Designing a minibinder against a DUF6438 protein from Halobacillus

A tyrosine on a helix near the end of the chain is the landmark of this site on the DUF6438 domain-containing protein from Halobacillus. Around it lie a strand and a loop carrying arginine and methionine. All structures and binding effects described here are computed predictions, not experimental findings.

The target's sequence: MFKTLTLERTACEGESPVYKVNISSDGDVDWEGREHVRMDGHHTWTLDEEEVQQLNELIEDFNYMSYQYIQGDRQSDSAHPYCKTSVQNEKGCYREINHYLGDTLQIGRDLEVFEEKVEEIAGTRAYIGNLNPS

The starting binder, a three-helix design of 68 residues: SRLINEWVRDRDEDVAEARRARLPVAEVAAELRVLYEALVRRLRRGGASEDDLRFLRGMHEIFLRRLQ

Backbone model:
Amino acid sequence: MFKTLTLERTACEGESPVYKVNISSDGDVDWEGREHVRMDGHHTWTLDEEEVQQLNELIEDFNYMSYQYIQGDRQSDSAHPYCKTSVQNEKGCYREINHYLGDTLQIGRDLEVFEEKVEEIAGTRAYIGNLNPS
Amino acid sequence: SRLINEWVRDRDEDVAEARRARLPVAEVAAELRVLYEALVRRLRRGGASEDDLRFLRGMHEIFLRRLQ
């Protein structure tokens, strides 16, 4: 069971969204919109119990606490952002994964799916400004 | 855009409080509708874009869903 889940999309030279979201096991979501998002600044909302359970299942099914991410040979640069995630579980174990999105190797594809599912369950797409299901 | 941002923040807080206090869903939904319609009229008078109005409607529907 997760206690805290975070996801952050960092700034780069491009126009991708820049924000951070904190999600507690109580369902509380803290959003901070920074750049290229429709809802800038601080917003909060609450997930229902089913949505929190979906996040728990996502973290467990992905095996997040043990997932092996190795960044490819491509050196990080300012043209591409990171998607940074972290999980603290109820036992106090903590893990974070810093996913460089400029990596052209296929190593991170499962990680991208995980990150997108977190955003979908948490409802962050609306605050980015994308309300269409495409 | 600043008006919509502040409205969204206020409605997020209203929904969170309604859920914590277990307020009657139908009464809260009726209040949210009044606030939504008032902002739509204000934005239309101010010449808001159709994109802004569509976004506002989408957020209103999200708030109603979260009330359940």
């Amino acid at each position: 069971m997760f206690k805290t889940l975070t996801l952050e999309r960092t700034a780069c030279e491009g126009e991708s969204p820049v924000y951070k979201v904190n999600i507690s096991s109580d369902g509380d979501v803290d959003w901070e919109g920074r750049e290229h998002v429709r809802m800038d600044g601080h917003h909060t909302w609450t997930l229902d119990e089913e949505e929190v359970q979906q996040l728990n299942e996502l973290i467990e099914d992905f095996n997040y606490m043990s997932y092996q991410y190795i960044q490819g040979d491509r050196q990080s640069d300012s043209a591409h952002p990171y998607c940074k995630t972290s999980v603290q579980n109820e036992k106090g174990c903590y893990r974070e994964i810093n996913h460089y999105l400029g990596d052209t190797l296929q190593i991170g594809r499962d990680l991208e799916v995980f990150e997108e599912k977190v955003e979908e369950i948490a409802g962050t797409r609306a605050y980015i400004g994308n309300l269409n299901p495409s | 855009s600043r008006l919509i941002n502040e409205w969204v923040r206020d409605r997020d807080e209203d929904v969170a409080e309604a859920r914590r206090a277990r307020l009657p869903v139908a009464e809260v939904a009726a209040e949210l509708r009044v606030l939504y319609e008032a902002l739509v009229r204000r934005l239309r008078r101010g010449g808001a874009s159709e994109d802004d109005l569509r976004f506002l409607r989408g957020m209103h529907e999200i708030f109603l869903r979260r009330l359940q």

The binder's first helix follows the target's Met39 to Thr44, with Asp12 also reaching the landmark, the target's Tyr127. Its third helix runs from the target's Arg38 to Tyr127 and Trp45. Mutations are always in the binder, and each mutant is made from the best design so far and compared with it.

The first mutant combines Glu13Pro in the first helix with Arg42Glu in the second. Neither old residue has a steady contact with the target. The sequence containing both is predicted to bind more tightly and becomes the best design so far. Pro13 only grazes the target's Thr44, and Glu42 stays clear. Elsewhere, the binder's Phe55 gains contact with the target's Gly129, while its Arg9 stops packing against the target's His43. These small shifts do not explain the gain.

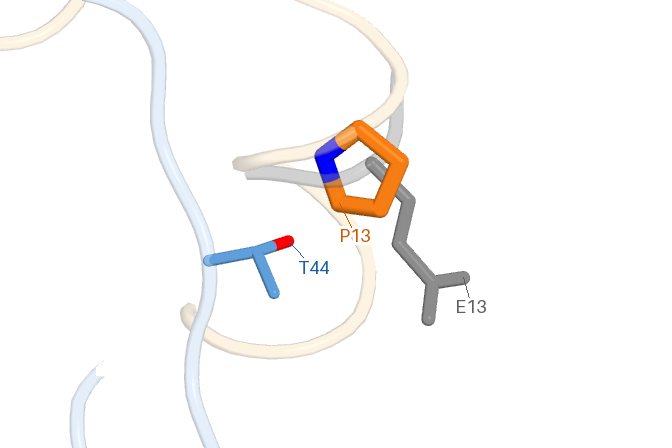
Glu13Pro near the target's Thr44, with the old side chain gray, the new one orange and the target blue. Each close-up shows one of several predicted models, with close polar atoms joined by dashes; the discussion ignores those that don't recur across predictions.

Next come Ala16Arg and Phe55Tyr. Ala16 brushes the target's Thr46, while Phe55 lies against its Arg38, Met39, Gly129 and Leu131. Here the pair sharply lowers predicted binding, and no reliable pose emerges. Both side chains grow and become more polar, but which matters is unclear.

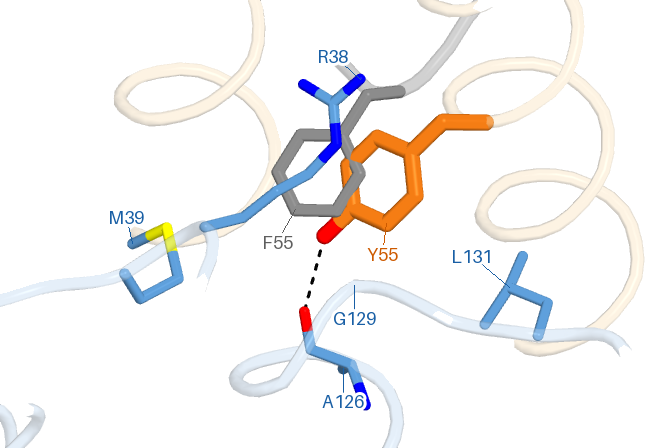
Phe55Tyr with the target's Arg38, Met39, Ala126, Gly129 and Leu131.

Ala16Gly is paired with Asp52Asn, in the third helix, where the aspartate forms a salt bridge with the target's Arg38. When they are introduced, modelled binding is greatly weakened, and the binder cannot be placed with confidence. Asparagine lacks the charge for that bridge and glycine tends to loosen helices, so either could be responsible.

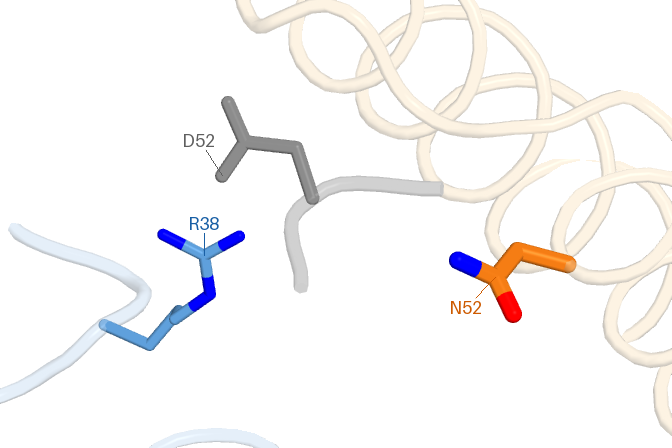
Asp52Asn beside the target's Arg38, laid onto the earlier pose.

Asp12Glu then accompanies Phe55Tyr. Asp12 rests against the target's Thr44 and Tyr127 and hydrogen bonds to the latter, and Phe55 occupies the patch by the target's Met39. This sequence is expected to bind far more loosely. The pose changes: Glu12 has no steady partner, and Tyr55 hydrogen bonds to the target's Arg38 and leans on its Arg125 and Ala126. The new arrangement seems a poor substitute for the old grip on Tyr127.

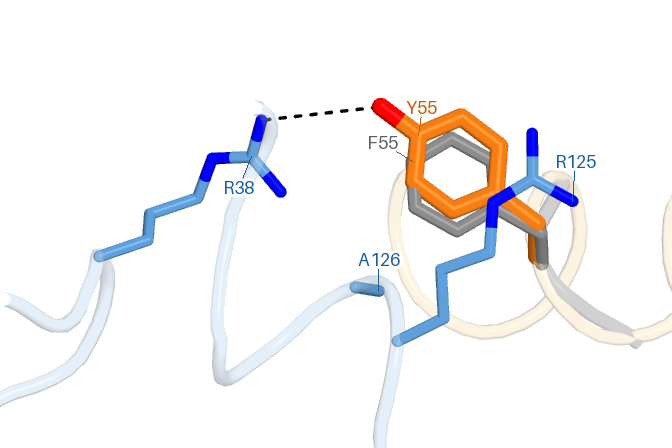
Phe55Tyr with the target's Arg38, Arg125 and Ala126, the old binder laid onto the new pose.

Asn5Tyr and Arg66Met alter opposite ends of the chain. Asn5 hydrogen bonds to the target's Asp40, including its backbone, and to His43. Arg66 lies against the target's Trp45 and hydrogen bonds to its Tyr127. Together the mutations cut predicted binding steeply, leaving the pose uncertain. A bulky ring probably cannot reproduce the short amide's bonds, and methionine cannot donate arginine's.

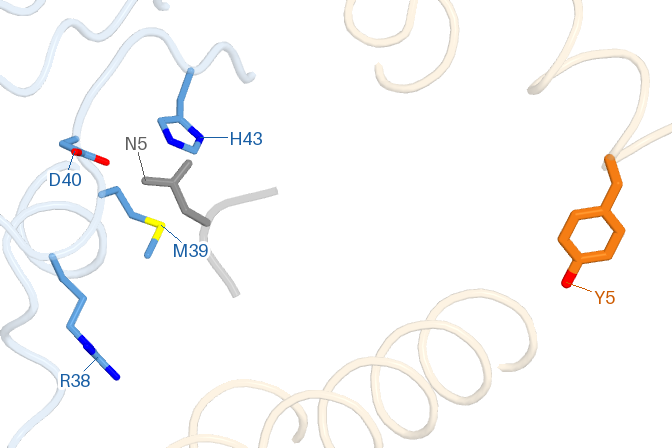
Asn5Tyr near the target's Met39, Asp40 and His43, laid onto the earlier pose.

Another mutant carries Arg19Leu, Asp51Glu and Arg54Met. In the best design so far, Arg19 bonds to the backbone of the target's Thr46 and pairs with its Asp48. Asp51 only skims the target's Arg38, and Arg54 has no lasting contact. With these three, computed binding is much weaker and no pose is dependable. Losing Arg19's polar contacts is a plausible cause, though it is not tested alone.

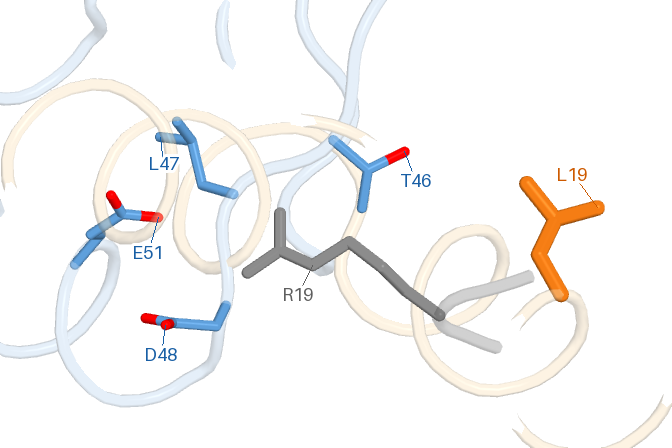
Arg19Leu near the target's Thr46, Leu47 and Asp48, laid onto the earlier pose.

Phe55Tyr and Arg66Val both fall in the third helix, replacing the ring beside the target's Met39 and the arginine spanning its Trp45 and Tyr127. The resulting sequence is predicted to bind far less tightly, with no settled pose. Valine is short and cannot hydrogen bond through its side chain, but the tyrosine may contribute too.

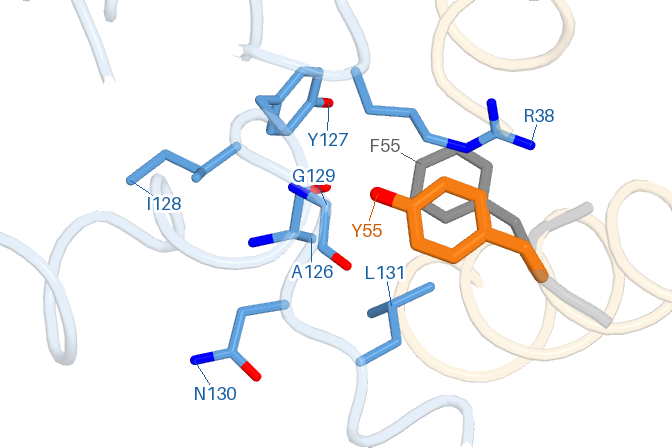
Phe55Tyr among the target's Arg38, Ala126, Tyr127 and Leu131, laid onto the earlier pose.

Val8Leu comes with Arg66Lys. Val8 nestles among the target's Met39, His43 and Tyr127, and Arg66 meets Tyr127 as well. Here modelled binding drops a long way, and the binder finds no convincing position. Leucine may crowd the valine's space, while lysine keeps the charge but lacks arginine's flat guanidinium group, which suits aromatic neighbors.

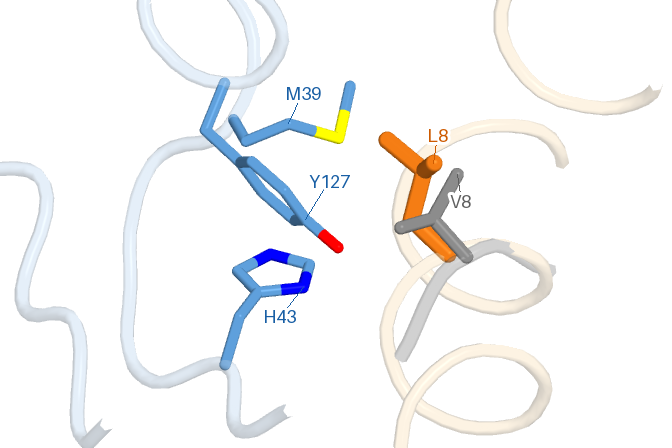
Val8Leu with the target's Met39, His43 and Tyr127, laid onto the earlier pose.

Ile4Asp and Arg9Leu change lightly engaged residues of the first helix. Ile4 grazes the target's Arg38 and Met39, and Arg9 its His42 and His43. Once both are introduced, predicted binding is severely weakened and the pose is unresolved. Such faint contacts do not readily account for so large a loss.

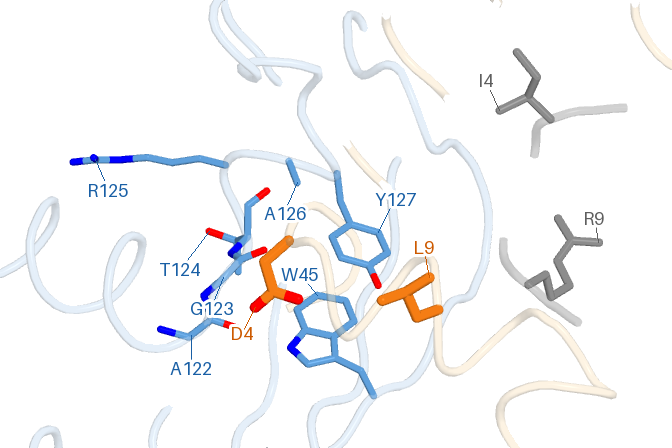
Ile4Asp and Arg9Leu with the target's Trp45, Arg125 and Tyr127, laid onto the earlier pose.

Asn5Gln, Tyr36Phe and Ile62Leu make a conservative change in each helix. Asn5 bonds to the target's Asp40 and His43, Ile62 brushes its Ala126 and Leu131, and Tyr36 has no steady target contact. The sequence containing them is computed to bind much more loosely, without a trustworthy pose. Glutamine's extra carbon may misplace the amide, although the other changes could disturb the helical bundle.

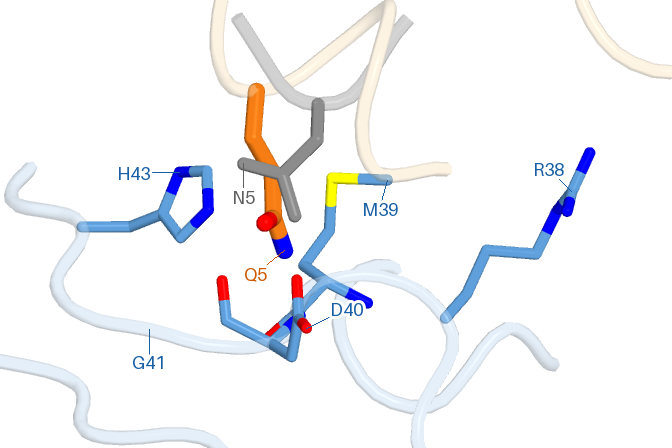
Asn5Gln near the target's Met39, Asp40 and His43, laid onto the earlier pose.

Ala16Val, Arg19Met and Ile62Leu follow. Ala16 and Arg19 sit by the target's Thr46, with Arg19 also reaching its Asp48, and Ile62 is at the fringe near its Leu131. This combination strongly lowers predicted binding and yields no clear pose. Like leucine, methionine at position 19 can form neither of arginine's polar links, which may be the shared problem.

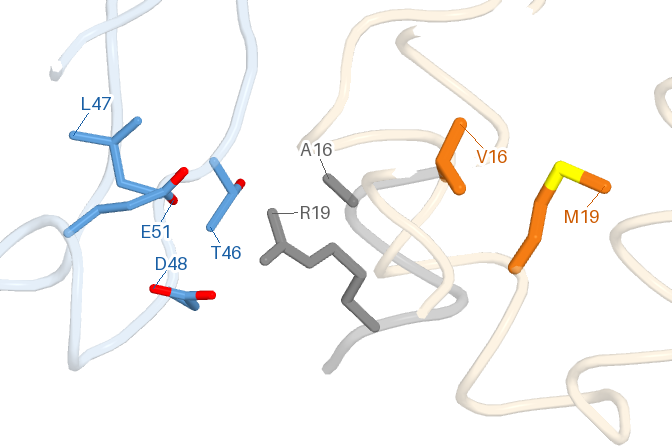
Arg19Met and Ala16Val near the target's Thr46 and Asp48, laid onto the earlier pose.

Asp12Glu and Ala16Arg lengthen side chains a helical turn apart. Asp12 contacts the target's Thr44 and Tyr127, while Ala16 hardly reaches its Thr46. With both in place, predicted binding improves, and this becomes the best design so far. Glu12 keeps the hydrogen bond to the target's Tyr127, adds bonds to its His43 and Thr44 backbone, and packs against all of these residues. Arg16 also bonds to the target's Thr44. The binder's Arg9 gains contacts with the target's Asp40 backbone and His43, though Phe55 leaves the target's Gly129.

Longer polar side chains seem to reach the strand better. Each of these mutations fared badly alongside Phe55Tyr, however, so their value appears to depend on context.

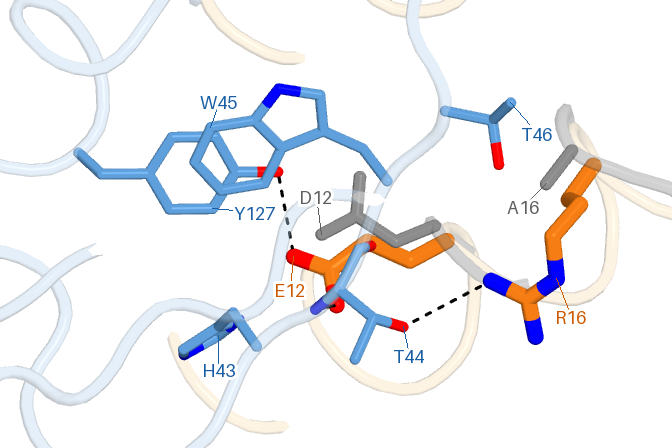
Asp12Glu and Ala16Arg with the target's His43, Thr44, Thr46 and Tyr127.

Val8Gly and Phe55Ala shrink hydrophobic residues that share the target's Met39. Val8 also touches the target's His43 and Tyr127, and Phe55 its Arg38 and Leu131. This sequence is expected to bind far more weakly, and no firm pose is found. Removing so much nonpolar surface probably leaves the methionine poorly covered.

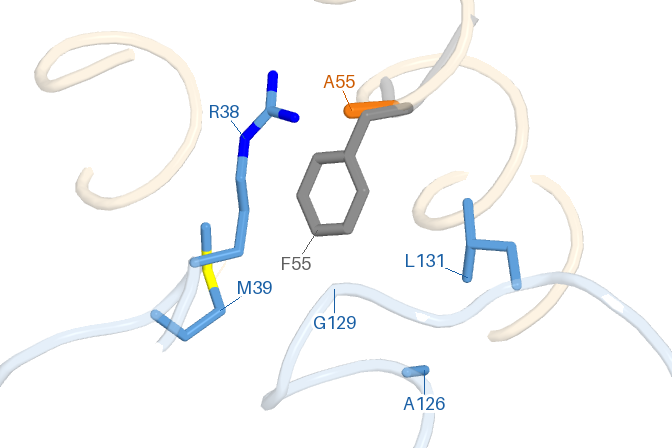
Phe55Ala with the target's Arg38, Met39 and Leu131, laid onto the earlier pose.

Glu42Arg restores a starting residue, alongside Asp51Glu and Phe55Tyr. Glu42 makes no steady target contact, Asp51 now forms a salt bridge with the target's Arg38, and Phe55 packs beside that arginine. Here computed binding falls heavily, and the placement is unreliable. The added hydroxyl, the longer acid and the charge reversal cannot be separated.

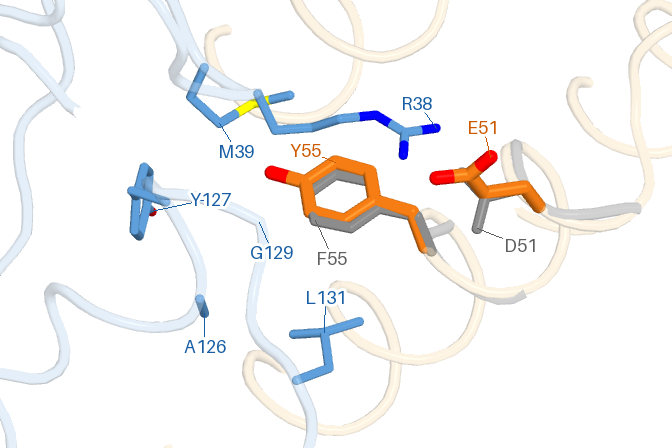
Phe55Tyr and Asp51Glu near the target's Arg38, Met39 and Leu131, laid onto the earlier pose.

Arg20Tyr and Asp52Glu each alter a salt bridge, Arg20's with the target's Asp28 and Asp52's with its Arg38. When they are introduced, predicted binding is weakened. Tyr20 has no steady contact, Glu52 only grazes the target's Arg38, and the binder's Arg9 loses its bonds to the backbone of the target's Asp40 and His42. The lost pairings likely matter, and at position 52 charge alone appears insufficient to hold the bridge.

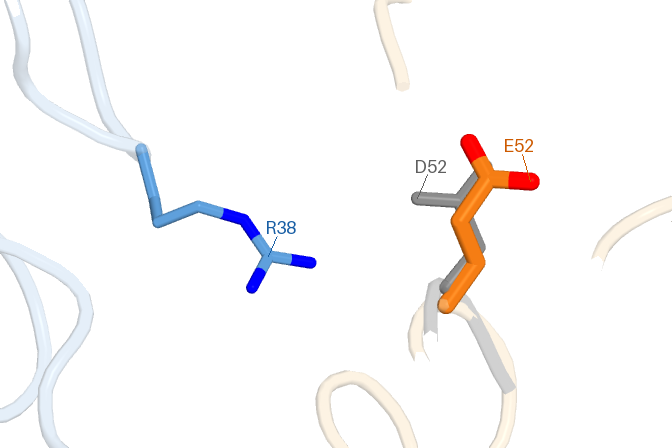
Asp52Glu beside the target's Arg38.

Pro13Glu restores a starting residue and is joined by Asp51Glu and Phe55Tyr. Pro13 has no steady target contact, Asp51 pairs with the target's Arg38, and Phe55 lies on its Arg38, Met39 and Leu131. The sequence containing all three is predicted to bind more tightly and becomes the best design so far. Tyr55 keeps the ring's packing and adds a hydrogen bond to the backbone of the target's Ala126. Glu51 only skims the target's Arg38, and Glu13 has no steady partner.

Elsewhere, the binder's Arg9 trades its bond to the target's Asp40 backbone for one to His43, Arg16 gains the target's Thr44 backbone, and Arg66 packs against the target's Tyr127. Every earlier Tyr55 mutant carried Pro13, so removing a helix-bending proline may let the hydroxyl find its partner. No mutant isolates that effect.

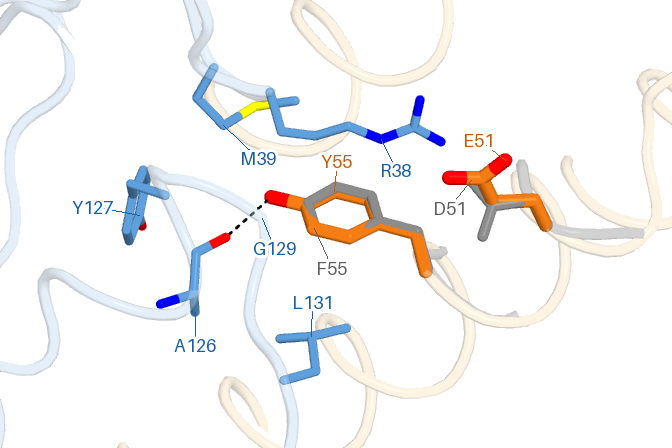
Phe55Tyr and Asp51Glu with the target's Arg38, Met39, Ala126 and Leu131.

Glu12Leu and Arg66Tyr replace residues that hydrogen bond to the target's Tyr127. Glu12 also holds the target's His43 and Thr44, and Arg66 covers its Trp45. The pair lowers modelled binding drastically, with no credible pose. Leucine cannot supply the carboxylate's bonds, and a rigid ring may be unable to follow arginine's path.

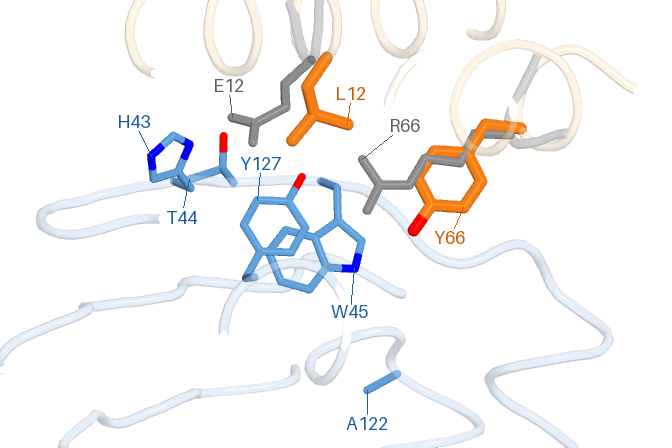
Glu12Leu and Arg66Tyr with the target's His43, Thr44, Trp45 and Tyr127, laid onto the earlier pose.

Glu12Leu is also tried with Phe63Leu. Glu12 links the target's strand to its Tyr127, which Phe63 only brushes. With these mutations, predicted binding is much reduced and the pose is in doubt. The loss of Glu12's hydrogen bonds is the likeliest common cause in this mutant and the previous one.

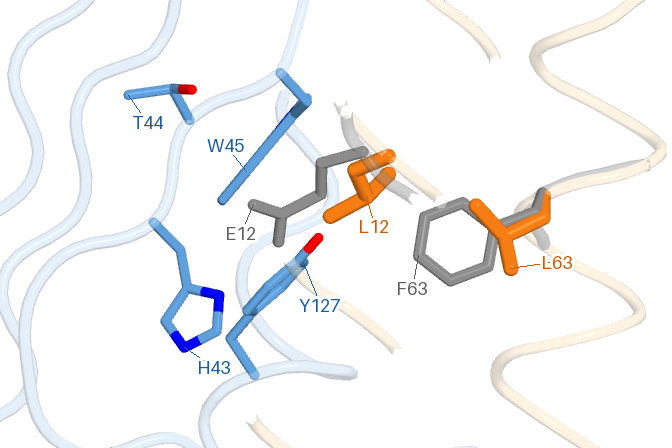
Glu12Leu and Phe63Leu with the target's His43, Thr44, Trp45 and Tyr127, laid onto the earlier pose.

The best design overall differs from the start by Asp12Glu, Ala16Arg, Arg42Glu, Asp51Glu and Phe55Tyr. It is predicted to bind far better than the starting binder, with a confidently modelled interface.

Its sequence: SRLINEWVRDREEDVREARRARLPVAEVAAELRVLYEALVRELRRGGASEEDLRYLRGMHEIFLRRLQ

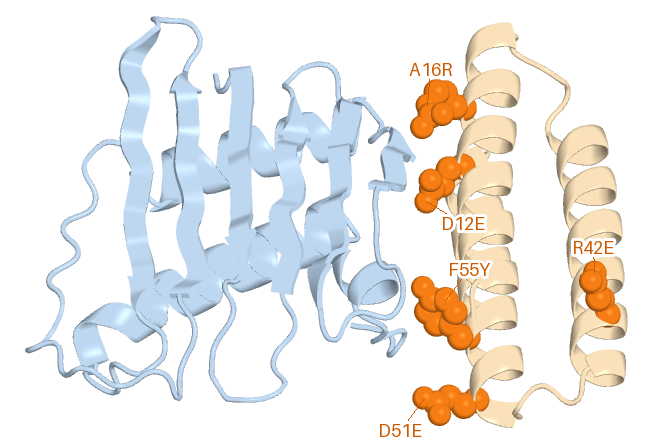
The final complex, with the target pale blue, the binder pale orange and side chains that differ from the start as orange spheres.

For this target, the predictions favor a helix that lines the strand with polar side chains. The binder's Asn5 bonds to the target's Asp40 and His43, Glu12 joins the target's His43 and Thr44 to Tyr127, and arginines at binder positions 9, 16 and 19 reach the strand's backbone. Beside them, the binder's Val8 and Met59 supply nonpolar packing around the target's Met39, Tyr127 and Leu131.

The third helix also needs a short acid at position 52 for the target's Arg38, an arginine at 66 for its Trp45 and Tyr127, and an aromatic ring at 55. Tyrosine there can add a backbone hydrogen bond, but it is favored only in a design that also has Glu12, Arg16, Glu42 and Glu51 and lacks Pro13.

Because the mutations came in groups, the warnings are inferences. The predictions argue against hydrophobic replacements at binder positions 9, 12 and 19, against resizing Val8 or stripping the ring from 55, and against even conservative substitutes for Asn5, Asp52 and Arg66.